The target is a protein kinase domain-containing protein from Aspergillus.

Target sequence: MVVLLDHPVLGLKGHLVLKLFDRRFAVQLRKDHKVNPWTSDIERKMAEDEGDTWNDPQNEPYLHDHMQDLYETEVELYQTLKDIQGKDIPQLFACLTVSSSSSSQEFSVNKYIDVPGVLLQYIDGFLLTDMAAHAPREVWQSVCDDAIQIVNLIGDRGILNGDVKTRNFIVQENPGRKFKVFMIDFALCNFRRELCLPSICSI

Starting minibinder sequence: MRLRQFDKNGNLLSTEDFDEFEDLMRAISRLDGITDDILAQIGRILMYAARLDDDDQGKENGPWIVYIDFKEQYSILITR

Co-folded model of the target and the binder:
Amino acid sequence: MVVLLDHPVLGLKGHLVLKLFDRRFAVQLRKDHKVNPWTSDIERKMAEDEGDTWNDPQNEPYLHDHMQDLYETEVELYQTLKDIQGKDIPQLFACLTVSSSSSSQEFSVNKYIDVPGVLLQYIDGFLLTDMAAHAPREVWQSVCDDAIQIVNLIGDRGILNGDVKTRNFIVQENPGRKFKVFMIDFALCNFRRELCLPSICSI
Amino acid sequence: MRLRQFDKNGNLLSTEDFDEFEDLMRAISRLDGITDDILAQIGRILMYAARLDDDDQGKENGPWIVYIDFKEQYSILITR
Repeated sequence: MVVLLDHPVLGLKGHLVLKLFDRRFAVQLRKDHKVNPWTSDIERKMAEDEGDTWNDPQNEPYLHDHMQDLYETEVELYQTLKDIQGKDIPQLFACLTVSSSSSSQEFSVNKYIDVPGVLLQYIDGFLLTDMAAHAPREVWQSVCDDAIQIVNLIGDRGILNGDVKTRNFIVQENPGRKFKVFMIDFALCNFRRELCLPSICSI
Repeated sequence: MRLRQFDKNGNLLSTEDFDEFEDLMRAISRLDGITDDILAQIGRILMYAARLDDDDQGKENGPWIVYIDFKEQYSILITR
């Protein structure tokens, strides 16, 4: 879903995360929905509407709408958690949309070409999954406790984290052998808007 | 190429036209809060936009639109 591009354009250097919700490069999403990897031939066939098909659904419009849903979920989470950005989650610098405004006169086409995205703080560190390879054993409990604290903080804000994984945390080593935990990748979170259970935080 | 800047309420603050990509990027670099890291990613976004639906590698001049919202600060609209 997200690609960190190391490209020396105009001599510029940048270490931010550009996360684009682009159906064409969503390898895991396509696999999970049993959709073939994207090719330019698939895109051309979608644009030409195959001419004589009677069915409505093409997989590409469905994937586009799904990417939009993932984008909206991630943005809402960053907005809800604005006060902990740069502390326990990455800072959100911008929301963006990339579009093409042109269409060929031969096509009726391309309403599924808008690509939303976000610019996020880059956390230079390792995944919690790999802690044994990167951090001394003396800090393991403390790092795990910090990760759990972030989960609890987010849960106190009404955000459901039904299946949080170690891949959802980056651990950054700072000067003085200090380890800082960030939680990442929120596109699959659920918000608890209509369920106001009296004692959920006390359980 | 054209760069528009809007305040947090959506009011147009400025419009500037550019013939060259480098001059566009220089203008963006002068906006409030644009770090070198942000500028580099904007450059990548614009190159991505130039190729969004183009299988023809020899042509990068197709129309495109990039809108960037820096939440509670300002937004910019970049068009070709």

Every structure and every change in binding described here is a computed prediction, not a measurement.

What happens when the binder's second helix takes the mutations Y48->L and L52->M?

Prediction: Computed binding goes down. Y48 rests against target L20, V98 and V115 and hydrogen-bonds to target D22 and R24, whereas leucine only grazes L20. M52 also gives up the contacts L52 makes with target V98 and S99. Either loss could matter, and the starting design remains the running best.

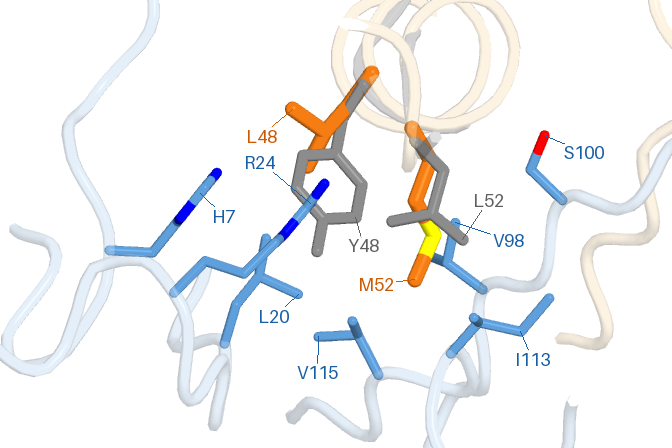
Y48->L and L52->M, with old side chains in gray, new ones in orange, and target residues including L20, R24 and V98 in blue. In every panel, a dashed line is a polar contact in that particular model; the description keeps to bonds found in a majority of the models.

How does a variant with R44->V and Y48->Q, in the same helix, fare?

Prediction: The pair is predicted to be very damaging. R44 normally lies against target H7 and hydrogen-bonds to its backbone, a bond valine's side chain cannot make, and glutamine lacks the ring of Y48. The variant cannot be placed reliably on the target, so these explanations are inferences.

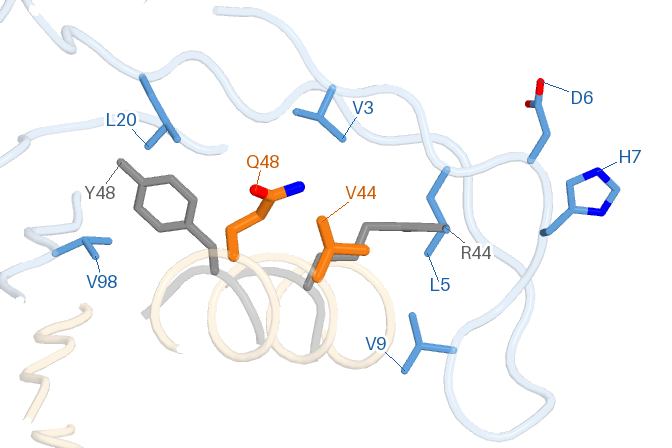
R44->V and Y48->Q near target H7, L20 and V98.

What if L39->P in the second helix accompanies D69->S in the third strand?

Prediction: Computed binding drops sharply, and no dependable bound arrangement emerges. L39 has no lasting target contact, but proline could disrupt the helix that carries much of the interface. D69 pairs with target C95 through its backbone, which serine could in principle also do.

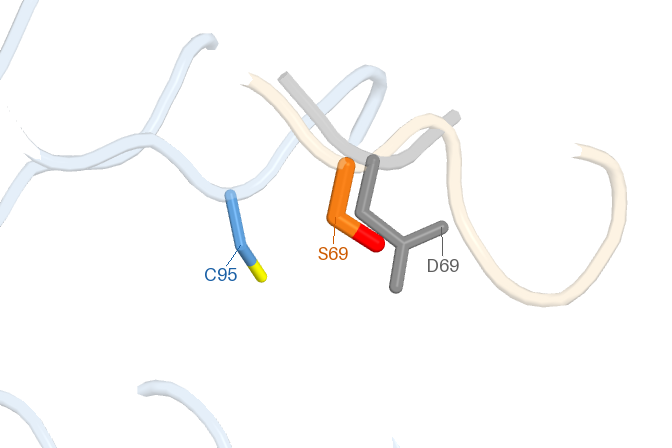
D69->S beside target C95.

Does binding change with two added aromatic rings, D37->Y and D69->W?

Prediction: The predicted effect is strongly negative. Binder D37, early in the second helix, sits against target G14, H15 and L16 and hydrogen-bonds to the H15 backbone. A large ring may fit poorly there or beside target C95, but the modelled complex is too uncertain to tell.

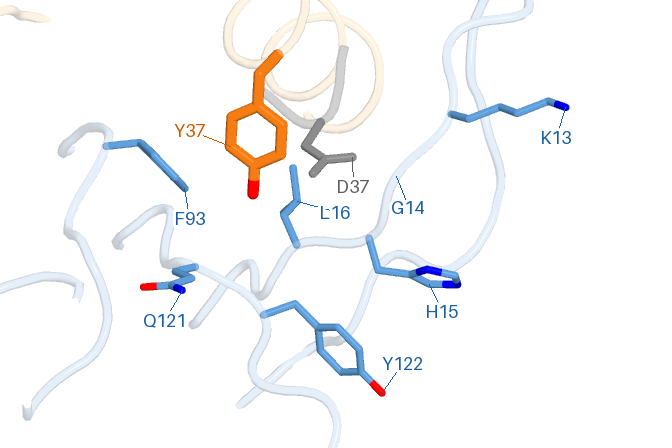
D37->Y with target G14, H15 and L16.

What do I65->V and Y67->E do in the binder's third strand?

Prediction: They are predicted to boost binding greatly. Both positions keep their backbone hydrogen bonds, to target S99 and T97 respectively. Nearby, binder W64 gains contact with target S100 while binder P63 leaves target S102. These small changes do not explain so large a gain, and neither mutation can be credited alone. Both carry forward into the running best.

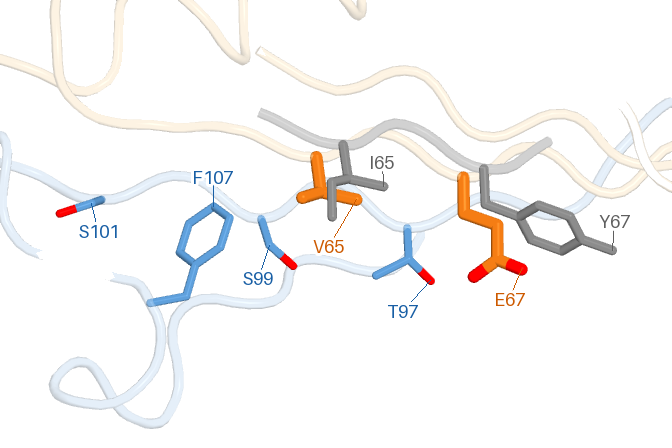
I65->V and Y67->E alongside target T97, S99, S101 and F107.

On this new background, what follows from L39->N and D69->T?

Prediction: Computed binding falls steeply. In the running best, L39 touches target L12, and the polar asparagine loses that contact. T69 keeps the backbone bond to target C95, but the binder shifts and its R44 no longer rests on target H7. Removing a hydrophobic side chain may unsettle the helix.

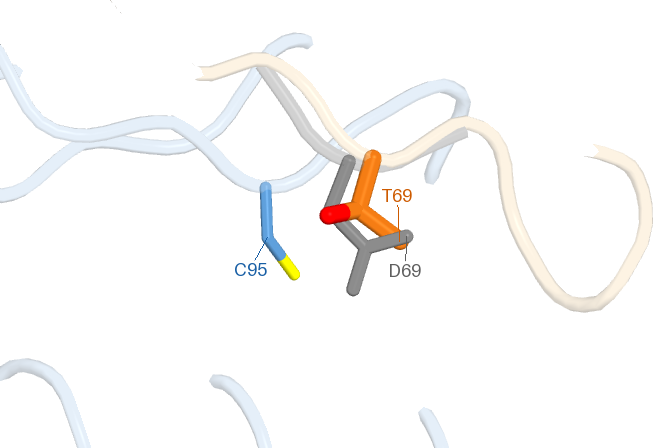
D69->T next to target C95.

How about D36->F in the second helix with W64->H in the third strand?

Prediction: This variant is predicted to diminish binding substantially. F36 settles against target L12, which aspartate only brushes, but binder L39 loses its contact there. H64 merely skims target V98, S99 and S100, where tryptophan lies against S100. The gains, including a contact between binder V65 and target S101, apparently fail to compensate.

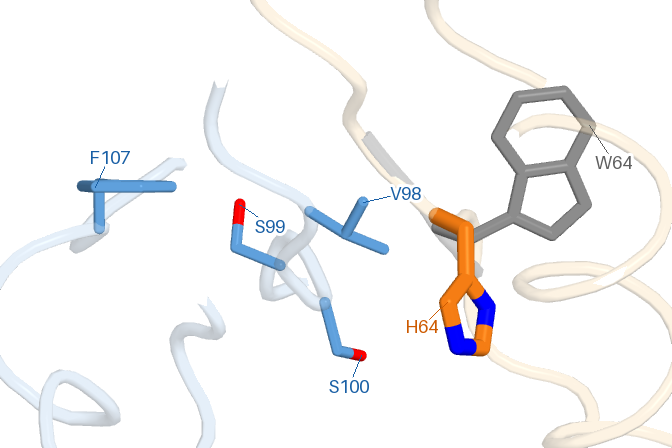
W64->H near target V98, S99, S100 and F107.

What is the effect of combining D53->G with E67->D?

Prediction: Both are predicted to be tolerated, with binding about the same. Helix position 53 has no persistent target contact either way, and the shorter acid at 67 preserves the backbone bond to target T97. Binder Y48 and L52 gain packing while W64 loses it, perhaps an even trade. The running best is unchanged.

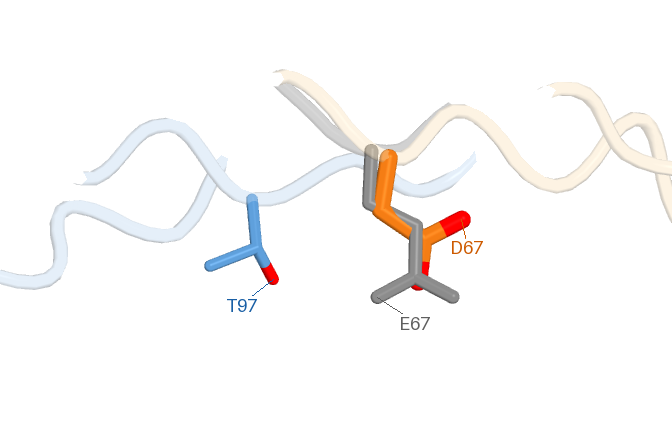
E67->D beside target T97.

Where do F21->Y in the first helix and D53->T in the second leave the design?

Prediction: Computed binding holds roughly steady. F21 contacts target L10, while tyrosine only brushes target V9. T53 reaches target S100 as binder W64 loses it, and binder Y48 picks up target V115. These exchanges may cancel, and neither mutation is kept.

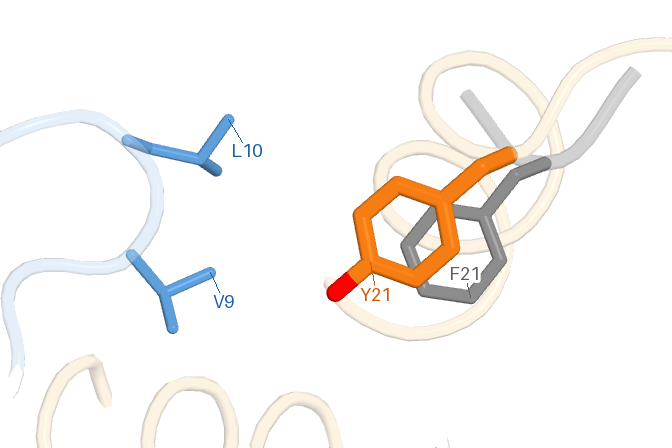
F21->Y with target V9 and L10.

How does the third strand respond to V65->Y and D69->I?

Prediction: The predicted effect is large and negative. The backbone bonds to target S99 and C95 both survive, and Y65 adds packing against target T97 and S99 and a hydrogen bond to target D114. The contacts do not account for the loss, a reminder that extra interactions need not improve a design.

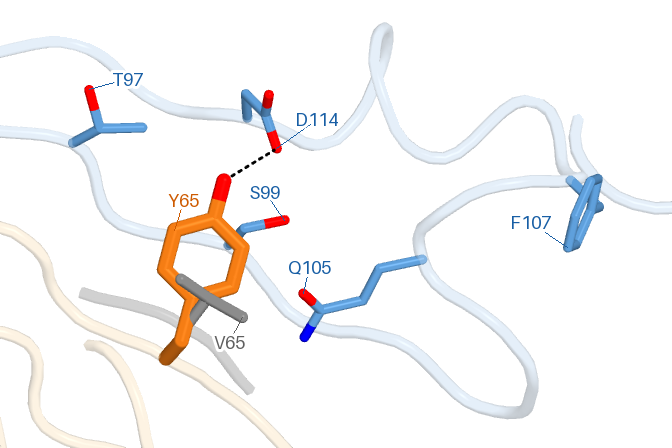
V65->Y among target T97, S99, F107 and D114.

What comes of two conservative mutations, Y48->F and D69->N?

Prediction: They are predicted to diminish binding. Phenylalanine still covers target L20 and V98 but, lacking the hydroxyl, loses the hydrogen bonds to target D22 and R24. N69 retains its backbone pairing, and binder K71 gains contact with target L92. The missing hydroxyl is a plausible cause, though the lost charge at 69 may contribute.

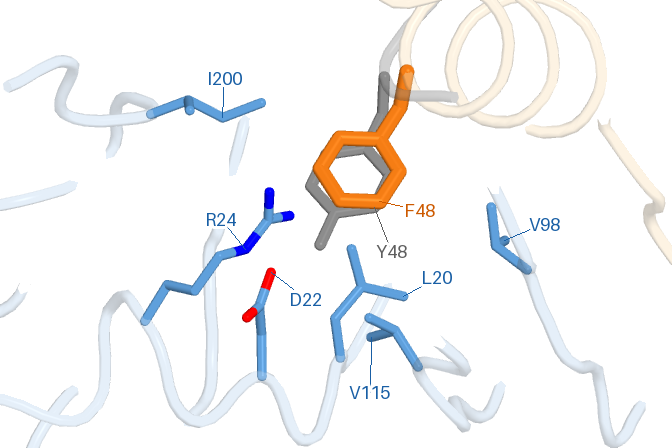
Y48->F facing target L20, D22, R24 and V98.

Suppose the second helix receives I45->E and D53->N: what then?

Prediction: Computed binding goes far down, and the binder's placement becomes uncertain. I45 normally nestles against target L18 and L96, where burying a charge would be costly. Since D53 makes no stable target contact, the glutamate is the likelier cause.

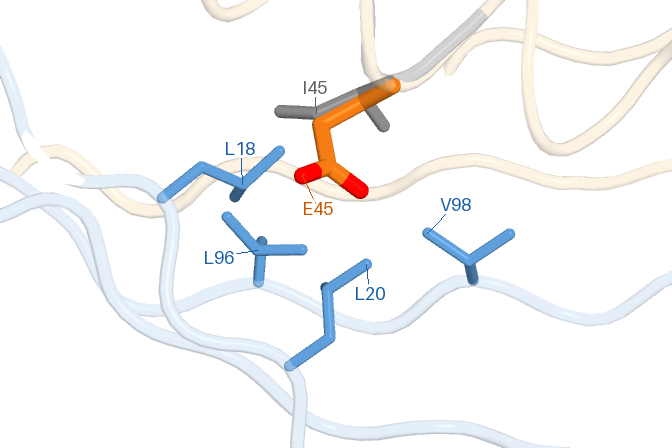
I45->E near target L18 and L96, with the variant laid onto the earlier design's pose.

What if D53->N is paired with Q41->W instead?

Prediction: The combination is predicted to be damaging. In the second helix, W41 keeps glutamine's contacts with target L16 and L119 and adds L18, while N53 hydrogen-bonds to target S100. However, the binder moves, and its L39 and W64 lose target L12 and S100 respectively. Making room for tryptophan may force that shift.

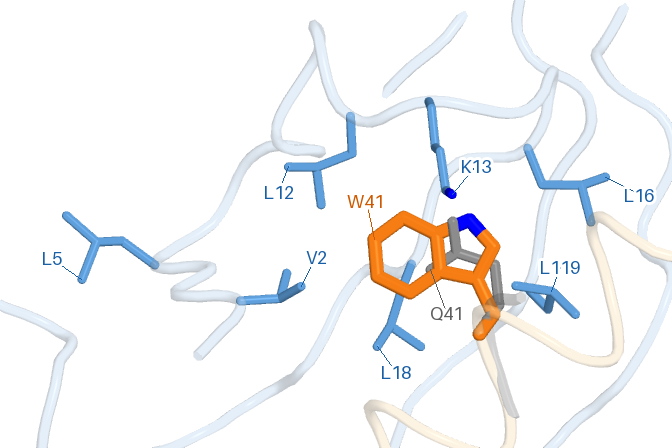
Q41->W among target L12, L16, L18 and L119.

How do Q41->F and A49->V, both in that helix, compare with the running best?

Prediction: Computed binding goes down markedly. F41 extends the contacts at 41 to target L5 and L18, and V49 presses on target V98, which alanine hardly reaches. Yet binder Y48 loses target L20 and its hydrogen bond to D22, and binder L39 loses target L12. The added bulk may displace more valuable interactions.

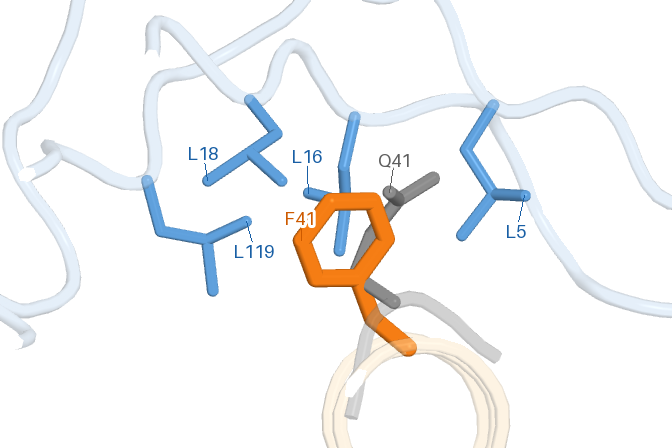
Q41->F with target L5, L16, L18 and L119.

What results from L52->F in the second helix together with I68->V in the third strand?

Prediction: The variant is predicted to be severely damaging, and its modelled position is unreliable. L52 has no consistent target contact in the running best, while I68 lies against target L96. Valine might loosen that packing, or phenylalanine might crowd its surroundings, but the two cannot be separated.

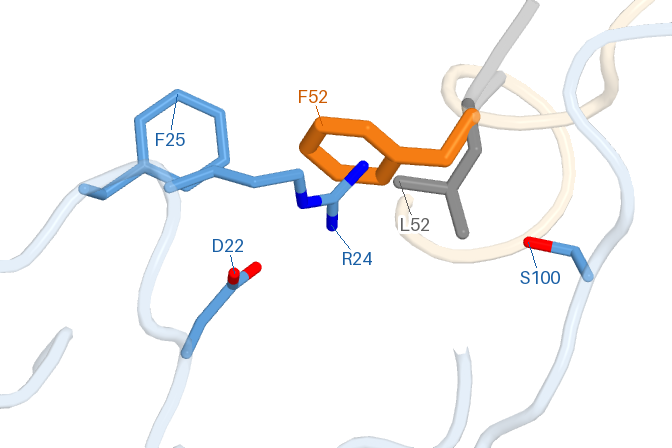
L52->F near target D22, R24, F25 and S100, with the variant overlaid on the earlier design's pose.

What happens when two aspartates in the second helix are replaced, through D53->A and D56->V?

Prediction: The change is predicted to be advantageous. Neither aspartate holds a target contact, whereas V56 meets target E43 and I113, and A53 lightly touches target S100. Binder Y48 gains target V115 and binder L52 gains target V98 and S99, although L39 and W64 lose their contacts. New packing and less negative charge near target E43 may both help. The two mutations join the running best.

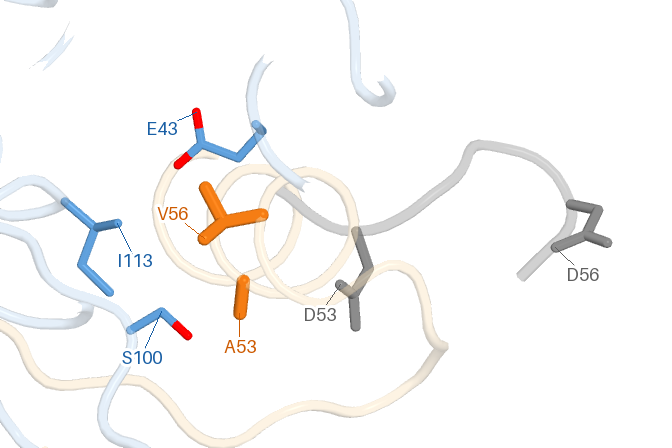
D53->A and D56->V near target E43, S100 and I113, with the old binder laid onto the new pose.

Do P63->L and K71->I, in the loops flanking the third strand, make a difference?

Prediction: Computed binding is essentially unchanged. L63 keeps a backbone bond to target S100 and replaces proline's packing on target S101 with another backbone bond. I71 adds target L92 and A94 to lysine's contact with C95, while binder L52 loses target S99. Neither mutation is carried forward.

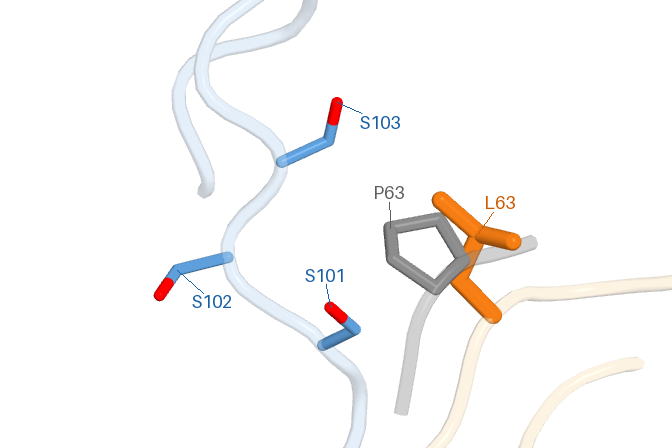
P63->L beside target S101, S102 and S103.

The best design overall carries I65->V, Y67->E, D53->A and D56->V, and is predicted to bind far better than the start, with a confidently modelled interface.

Final sequence: MRLRQFDKNGNLLSTEDFDEFEDLMRAISRLDGITDDILAQIGRILMYAARLADDVQGKENGPWVVEIDFKEQYSILITR

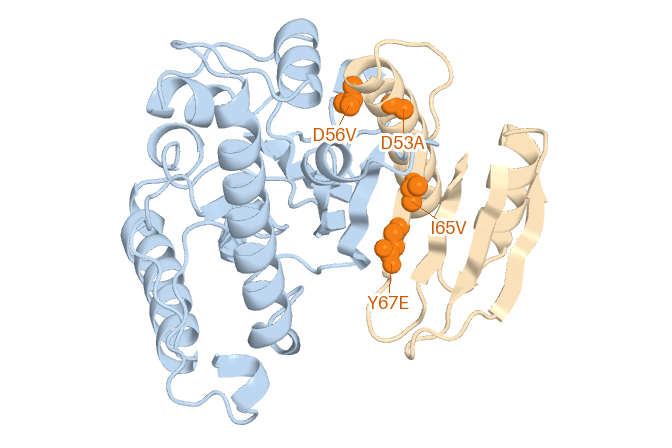
The final complex, with the target in pale blue, the binder in pale orange and the side chains that differ from the start as orange spheres.

Against this target, the predictions favor a helix that covers a hydrophobic sheet and a strand that pairs with its edge. On the binder's helix, D37, I38 and Q41 meet target L16, hydrophobic I45 covers target L18 and L96, and Y48 offers both a ring for packing and a hydroxyl for target D22. Farther along, binder L52 and D55 engage target R24, the latter through a salt bridge, and small nonpolar residues at 53 and 56 are favored as a pair.

On the binder's strand, positions 65, 67 and 69 bond through their backbones to target S99, T97 and C95, while hydrophobic V66 and I68 contact target V98 and L96. The predictions favor valine at 65 together with an acid at 67. Keeping D69 is prudent, since every variant replacing it fares worse, though always alongside another mutation.

With the same caution about paired mutations, the predictions argue against aromatic bulk at 41, a charge at 45, proline or asparagine at 39, and giving up tyrosine at 48.